Scientist: How does a binder grip a surface where acidic and basic side chains sit among greasy ones? Covering the greasy parts helps, but charges stripped of water need partners. Our target is a dinitrogenase iron-molybdenum cofactor biosynthesis domain-containing protein from Thermoanaerobacteraceae.

The target sequence is: MRIAATITEKGYIEKLPDGPHIVIFDTEKNQTEKYDNPGYHLEENRRSTVVDFLFEKNVDVVITVPEAFCSISYGKARQKGLKFIRLKESMPYEEVIKDLSSHLERLTDNIPEDELFKRI

The starting binder, a nanobody numbered sequentially along its chain, is: QVQLVETGGGLVQPGGSLRLSCTASGFTGNIILATWYRQAPGKQRELVAVINALRGTTNYTDSVRGRFTISRDNTKNMVYLQMNSLKPEDTAVYYCNVNGRESWGQGTQVTVSS

This is the structural model for those sequences.
Amino acid sequence: MRIAATITEKGYIEKLPDGPHIVIFDTEKNQTEKYDNPGYHLEENRRSTVVDFLFEKNVDVVITVPEAFCSISYGKARQKGLKFIRLKESMPYEEVIKDLSSHLERLTDNIPEDELFKRI
Amino acid sequence: QVQLVETGGGLVQPGGSLRLSCTASGFTGNIILATWYRQAPGKQRELVAVINALRGTTNYTDSVRGRFTISRDNTKNMVYLQMNSLKPEDTAVYYCNVNGRESWGQGTQVTVSS
């Protein structure tokens, strides 16, 4: 199983395009991969680009914070079969991985409308 | 708290078969990820087999591919390892894990010897 998040330089989970790095924990290899976030420096289609990248890397689960996805990127993630671990707020990625089984029990297909990013 | 209990180990001759069972007591969710590991004396614990229920896939370490089969029964919170064509190098303590939990059960001893 491959579990991804966007993170800050300090390892805190961020909105999909708002951190410089994407980390992927591979539970079969017991390894963490680290990549430059392809959506970080983009001006448009930022979230959607990150979703495409996660799919290309065979990601099964995305750890999210509120507003990590917009309506379009969420729809794409659902179509690609991505599952979500929804956090209430930012926290260290390593703490989620240490307690992975608890978070997997709350795995969901759905992000509520009030947690989606909306342009105003 | 989830407790893992492995059963079905024993002494068997080369070419024989065993079926290991894993019970996840205290577990109330679905088994999404199931794994078997083994540890031989003086060696590190190694991955043997995995089910990824999100992808509907199984995978195996090369030394057991085609001989071992991992399966699950989600209604009973059970994970199985069918071991066929057993070899002396399969001798180890076998451990299961569900959903990436950090705790380990006692394991079940498999000994393959003539």

Colleague: Every structure and outcome we discuss is a computed prediction, and none comes from an experiment.

Scientist: In the binder's CDR3 loop, R101 rests against target S101 and forms a salt bridge with target E105. Does the R101I mutant bind more tightly than the starting design?

Colleague: No, it is predicted to bind less tightly, and it cannot be placed reliably on the target. In this design, where arginine reaches target E105, losing that charge pair may be the cost.

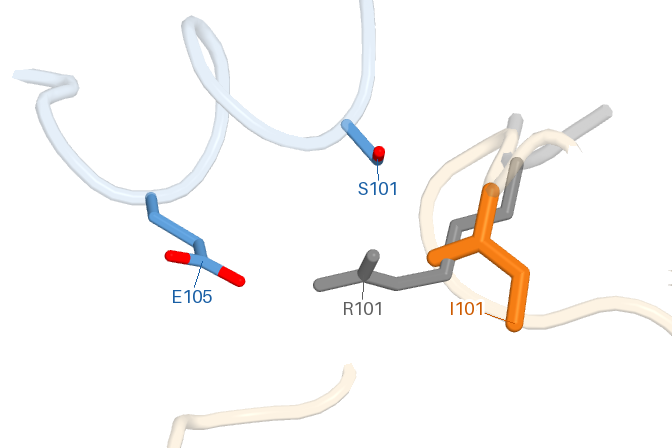
R101I beside target S101 and E105, with the old side chain gray, the new one orange and target residues blue. Here and below, any dashes link polar atoms that lie close in one sampled model; the text counts only contacts that most of the models share.

Scientist: Binder L54, in CDR2, lies against target M1, K83 and L107, while G100, in CDR3, only grazes target S101. Say what L54R+G100D does to the interaction.

Colleague: It loosens the modelled interaction and leaves the new contacts uncertain. Arginine may be unwelcome beside target K83 and its greasy neighbours, but the aspartate could also be responsible.

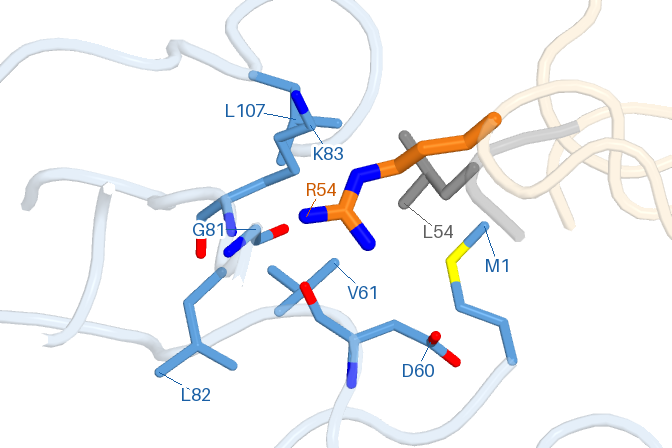
L54R overlaid on the earlier pose, among target M1, D60, V61, K83 and L107.

Scientist: N99R+R101Y replaces binder N99, a CDR3 residue that brushes target L100, S101 and L104, along with the arginine paired with target E105. Should it go into the affinity-maturation round?

Colleague: No; it is predicted to undermine binding. No dependable arrangement emerges, though a charge beside the target's leucines and a lost salt bridge are both plausible costs.

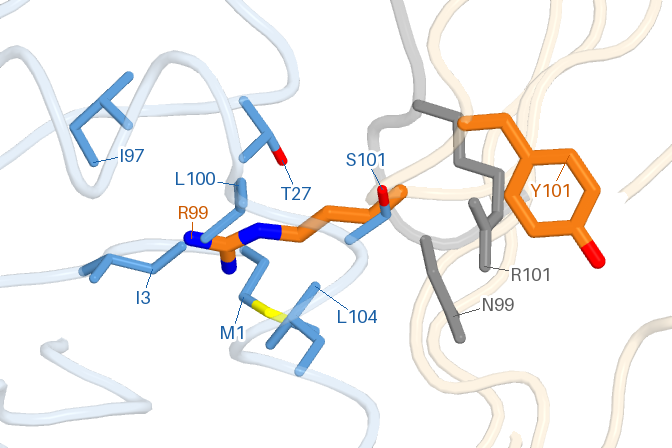
N99R+R101Y overlaid on the earlier pose, near target L100, S101 and L104.

Scientist: If we make N99I alone, changing that light contact with the target helix, do we lose affinity?

Colleague: Yes, predicted affinity falls. Isoleucine might seem suited to target L100 and L104, but its placement is uncertain and the contacts offer no explanation.

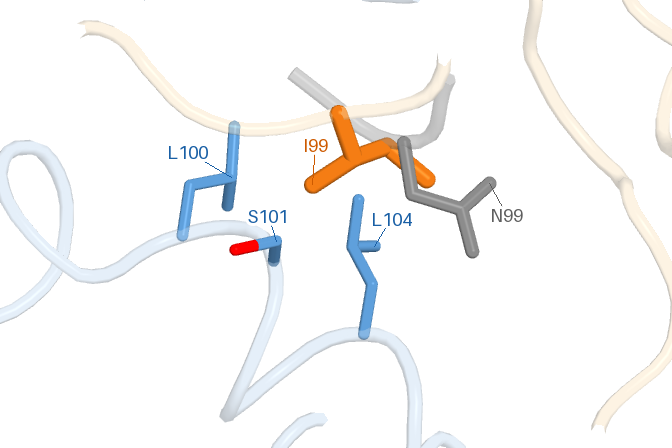
N99I overlaid on the earlier pose, beside target L100, S101 and L104.

Scientist: In the binder's CDR1, F27 leans on target E105, and L33 on target M1 and T27. What happens to binding in the F27L+L33W mutant?

Colleague: It likely goes down, according to the prediction, with no clear docking geometry. One side chain shrinks while the other grows, so either lost contact or crowding could contribute.

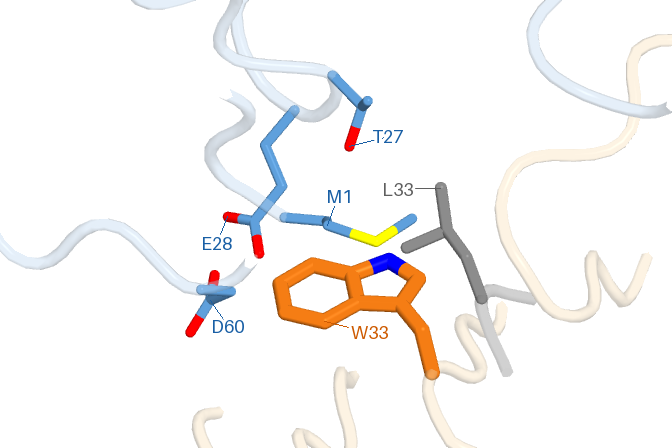
L33W with target M1, T27, E28 and D60.

Scientist: Binder L33 and L54 both touch target M1. Would L33I+L54I, which swaps each for its isomer, be a step backward?

Colleague: Yes, modelled binding worsens, and the contacts are unresolved. Isoleucine is similarly greasy but branches nearer the backbone, which suggests that shape matters at one or both positions.

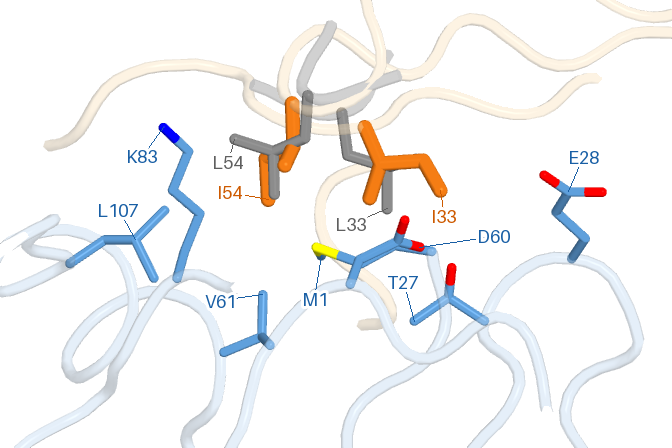
L33I+L54I with target M1, T27, K83 and L107.

Scientist: L33I+R101Y alters the binder's contacts with target M1 and T27 and with target S101 and E105. Does this mutant bind more tightly than the running best?

Colleague: No, less tightly in the prediction, with no trustworthy placement. Both edits have also fared worse with other partners, but neither appears alone, so I cannot divide the blame.

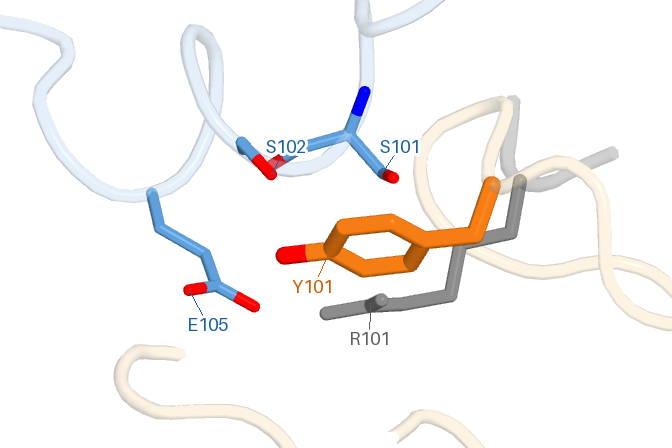
R101Y overlaid on the earlier pose, near target S101, S102 and E105.

Scientist: Binder F27 lays its ring against target E105. Say what F27R does to the interaction.

Colleague: It is predicted to loosen it. Arginine could in principle pair with that glutamate, but no reliable structure supports such a pair. The ring may instead help hold CDR1 in shape.

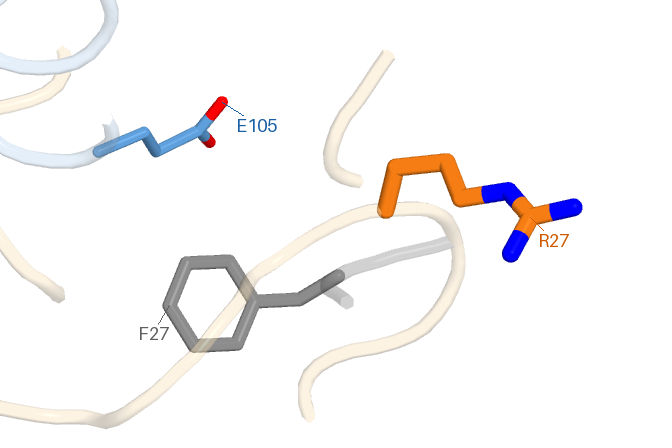
F27R overlaid on the earlier pose, beside target E105.

Scientist: Binder N52, in CDR2, makes a hydrogen bond to target D60. Should N52Q go into the maturation round?

Colleague: No; it seems to undermine computed binding, and where the glutamine settles is unclear. It keeps the amide but adds a carbon, so the hydrogen bond may depend on asparagine's shorter reach.

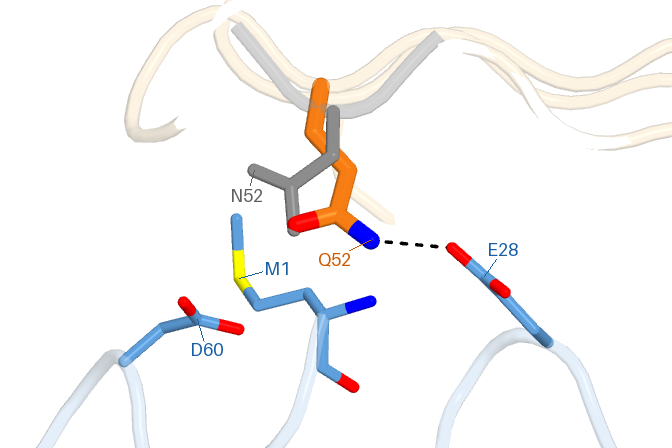
N52Q with target M1, E28 and D60.

Scientist: Binder L33 sits against target M1 and T27, and binder N99 skims the target helix. If we make L33F+N99S, do we lose affinity?

Colleague: Yes, affinity is expected to fall. Without a dependable structure, I cannot separate the effect of the larger ring from that of the smaller serine.

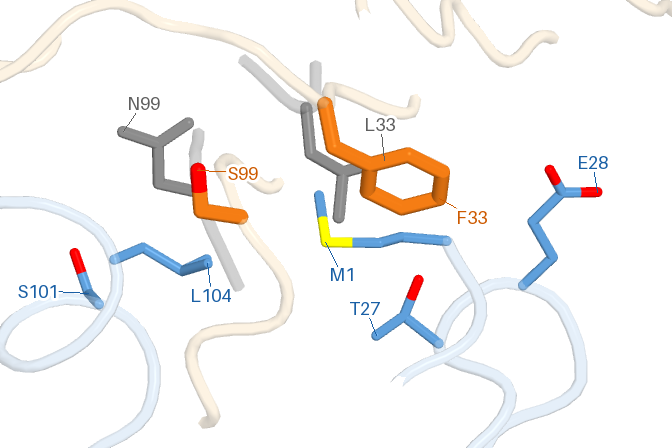
L33F+N99S with target M1, T27, E28, S101 and L104.

Scientist: Binder I32, in CDR1, touches target M1 and L107. Binder R55, in CDR2, hydrogen-bonds to the backbone of target N58 and forms a salt bridge with target D60. What happens to binding with I32T+R55I?

Colleague: Predicted binding goes down, and the new contacts cannot be trusted. Isoleucine can make neither of arginine's polar bonds, and threonine offers less greasy surface, so either edit could hurt.

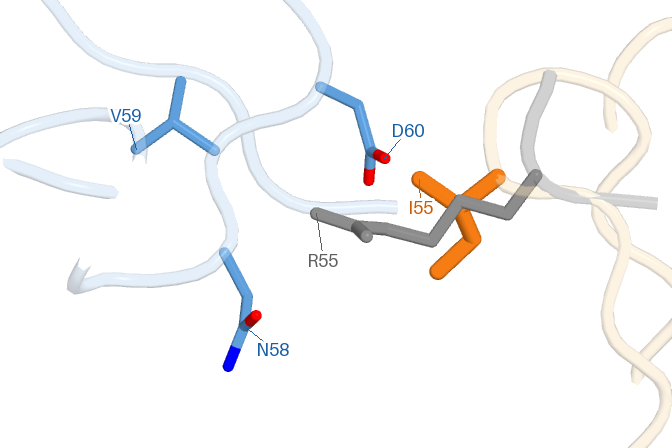
R55I overlaid on the earlier pose, beside target N58, V59 and D60.

Scientist: Would R55G alone, removing the binder side chain that meets target N58 and D60, be a step backward?

Colleague: Yes, computed binding worsens, with no settled geometry. This isolates the arginine and suggests that its bonds to the target loop matter, although glycine may also make CDR2 floppier.

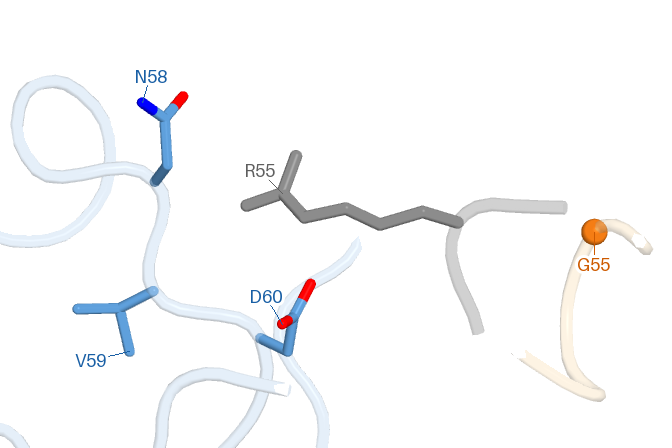
R55G overlaid on the earlier pose, beside target N58, V59 and D60.

Scientist: Binder I32 and L54 share contacts with target M1 and L107. Does I32V+L54Y bind more tightly than the running best?

Colleague: No, it is modelled as binding less tightly, so the starting design remains the running best. The fit is uncertain, but valine may leave a gap or tyrosine may crowd the patch.

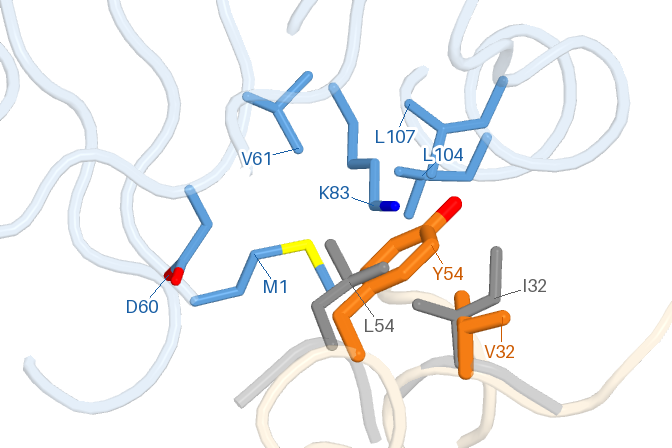
I32V+L54Y overlaid on the earlier pose, near target M1, K83, L104 and L107.

Scientist: Binder L33 contacts target M1 and T27, while binder G100 hardly reaches target S101. Say what L33F+G100V does to the interaction.

Colleague: It tightens the predicted interaction, and both edits enter the running best. Binder F33 keeps target M1 and T27 and adds E28. Binder V100 settles against target T27 and L100, and binder I32 gains target L104.

The larger nonpolar side chains probably fill space around target T27. Since L33F fares worse when paired with N99S, and G100V never appears alone, the credit belongs to the pair.

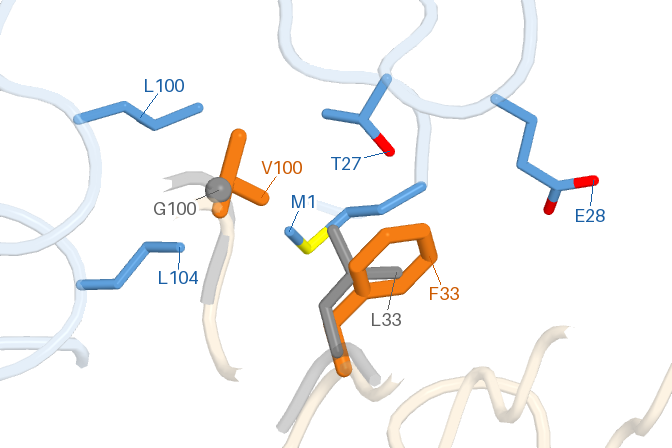
L33F+G100V with target M1, T27, E28, L100 and L104.

Scientist: Binder F33 now covers target M1, T27 and E28, and binder R55 still bonds to target N58 and D60. Should F33M+R55Y go into the maturation round?

Colleague: No; predicted binding is far worse, and the mutant has no convincing position on the target. Losing the arginine's bonds is a likely cost, consistent with R55G, though giving up the ring at binder position 33 may add to it.

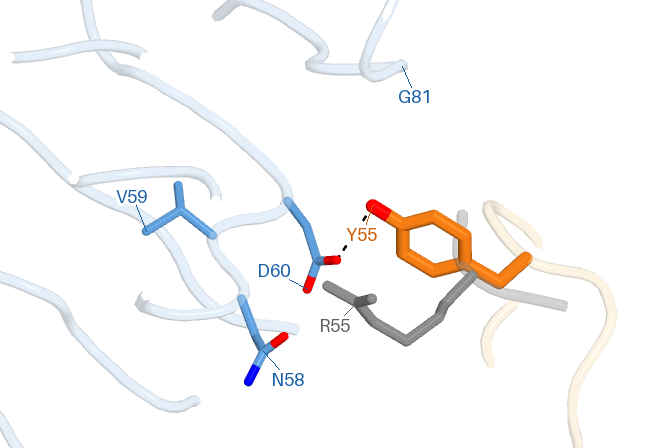
R55Y with target N58, V59, D60 and G81.

Scientist: In the running best, binder V100 meets target T27 and L100. Binder R101 rests on target S101 but no longer shows its salt bridge. If we make V100F+R101I, do we lose affinity?

Colleague: Yes, computed affinity falls, so neither edit is kept. Binder F100 reaches target M1 and L104 as well as T27 and L100, and binder I32 picks up target M1, while I101 only grazes target S101. The broader contact does not explain the loss. The ring may fit with strain, or isoleucine may suit the loop poorly.

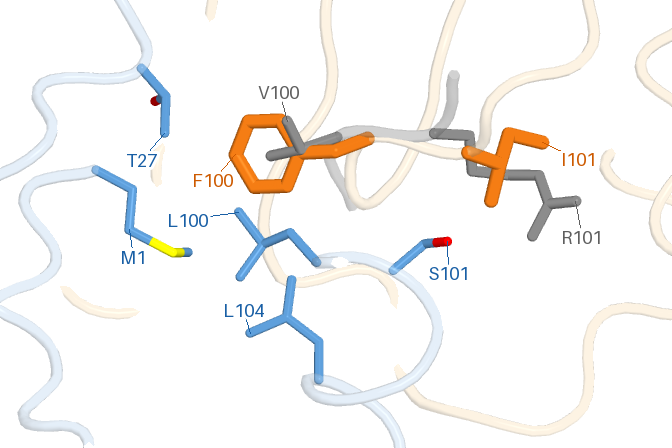
V100F+R101I with target M1, T27, L100, S101 and L104.

Scientist: What happens to binding with R101M, which changes only the binder arginine lying against target S101?

Colleague: It likely goes up, by the prediction, and this mutant becomes the running best. Binder M101 makes scant contact with target S101, but its CDR3 neighbour E102 now lies against target K98.

The benefit may therefore be indirect. With the salt bridge already absent, arginine may have little to offer, and methionine could let the loop settle differently. Both R101I mutants have other sequence contexts, so they are not clean comparisons.

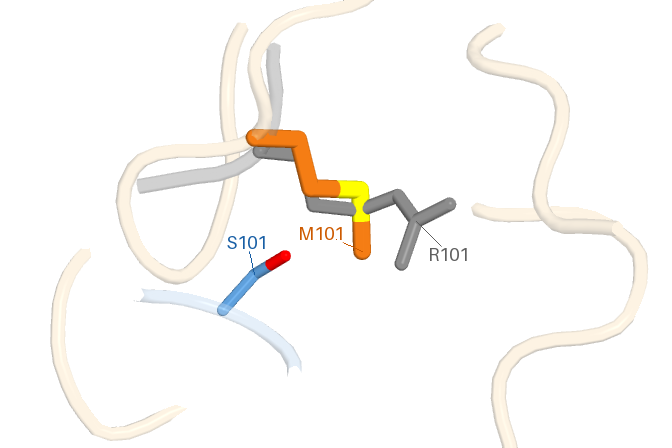
R101M beside target S101.

Scientist: Binder M101 brushes target S101, and binder E102 touches target K98. Would M101A+E102N be a step backward?

Colleague: No, it is a predicted step forward, and both edits are carried into the running best. Binder A101 still only skims target S101, while N102 hydrogen-bonds to the backbone of target K98. Over in CDR1, binder T28 gains a hydrogen bond to target E105.

Asparagine can donate a hydrogen bond to a backbone carbonyl, which charged glutamate cannot, and alanine may ease the approach. Neither edit is isolated, so either could drive the gain.

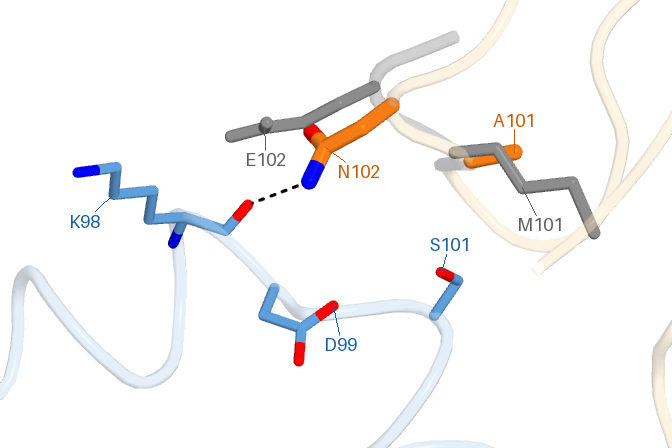
M101A+E102N with target K98, D99 and S101.

Scientist: Which design is best overall?

Colleague: The one carrying L33F+G100V+R101A+E102N relative to the start. It is predicted to be far better than the starting design, although confidence in its interface is only moderate.

Its sequence is: QVQLVETGGGLVQPGGSLRLSCTASGFTGNIIFATWYRQAPGKQRELVAVINALRGTTNYTDSVRGRFTISRDNTKNMVYLQMNSLKPEDTAVYYCNVNVANSWGQGTQVTVSS

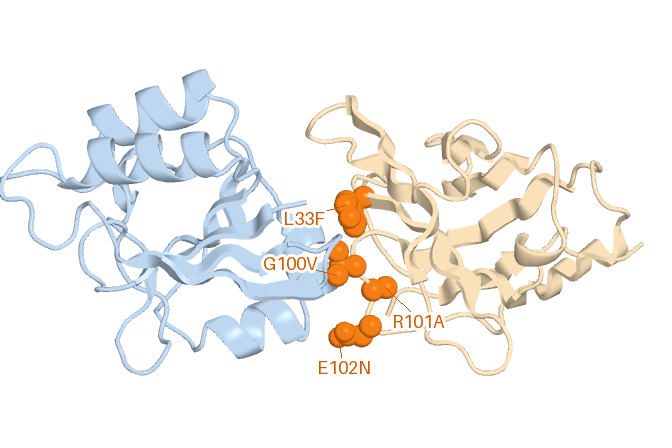
The whole final complex, with the target pale blue, the binder pale orange and side chains that differ from the start as orange spheres.

Scientist: So what does this target want from a binder?

Colleague: The predictions favor a closely fitted nonpolar centre with polar bonds around it. Binder F33 and V100, a ring and a small branched side chain introduced together, cover target M1, T27, E28 and L100. Beside them, binder I32 meets target L104, V50 meets target E28, and L54 meets target M1, K83 and L107.

At target D60, they favor the short amide of binder N52 and the positive charge of binder R55, which also holds the backbone of target N58. Along the target helix, they favor neutral hydrogen-bonding groups, with binder N102 at the backbone of target K98 and binder T28 at target E105. In that setting, binder position 101 can be small and uncharged.

They disfavor replacing binder R55, lengthening N52, or making F27R or N99I on the strength of an apparent chemical match. Changes at binder I32 and L54, and a ring at binder position 100, also fare worse, though only ever alongside other edits. Added bulk seems to help only where its shape suits the surface.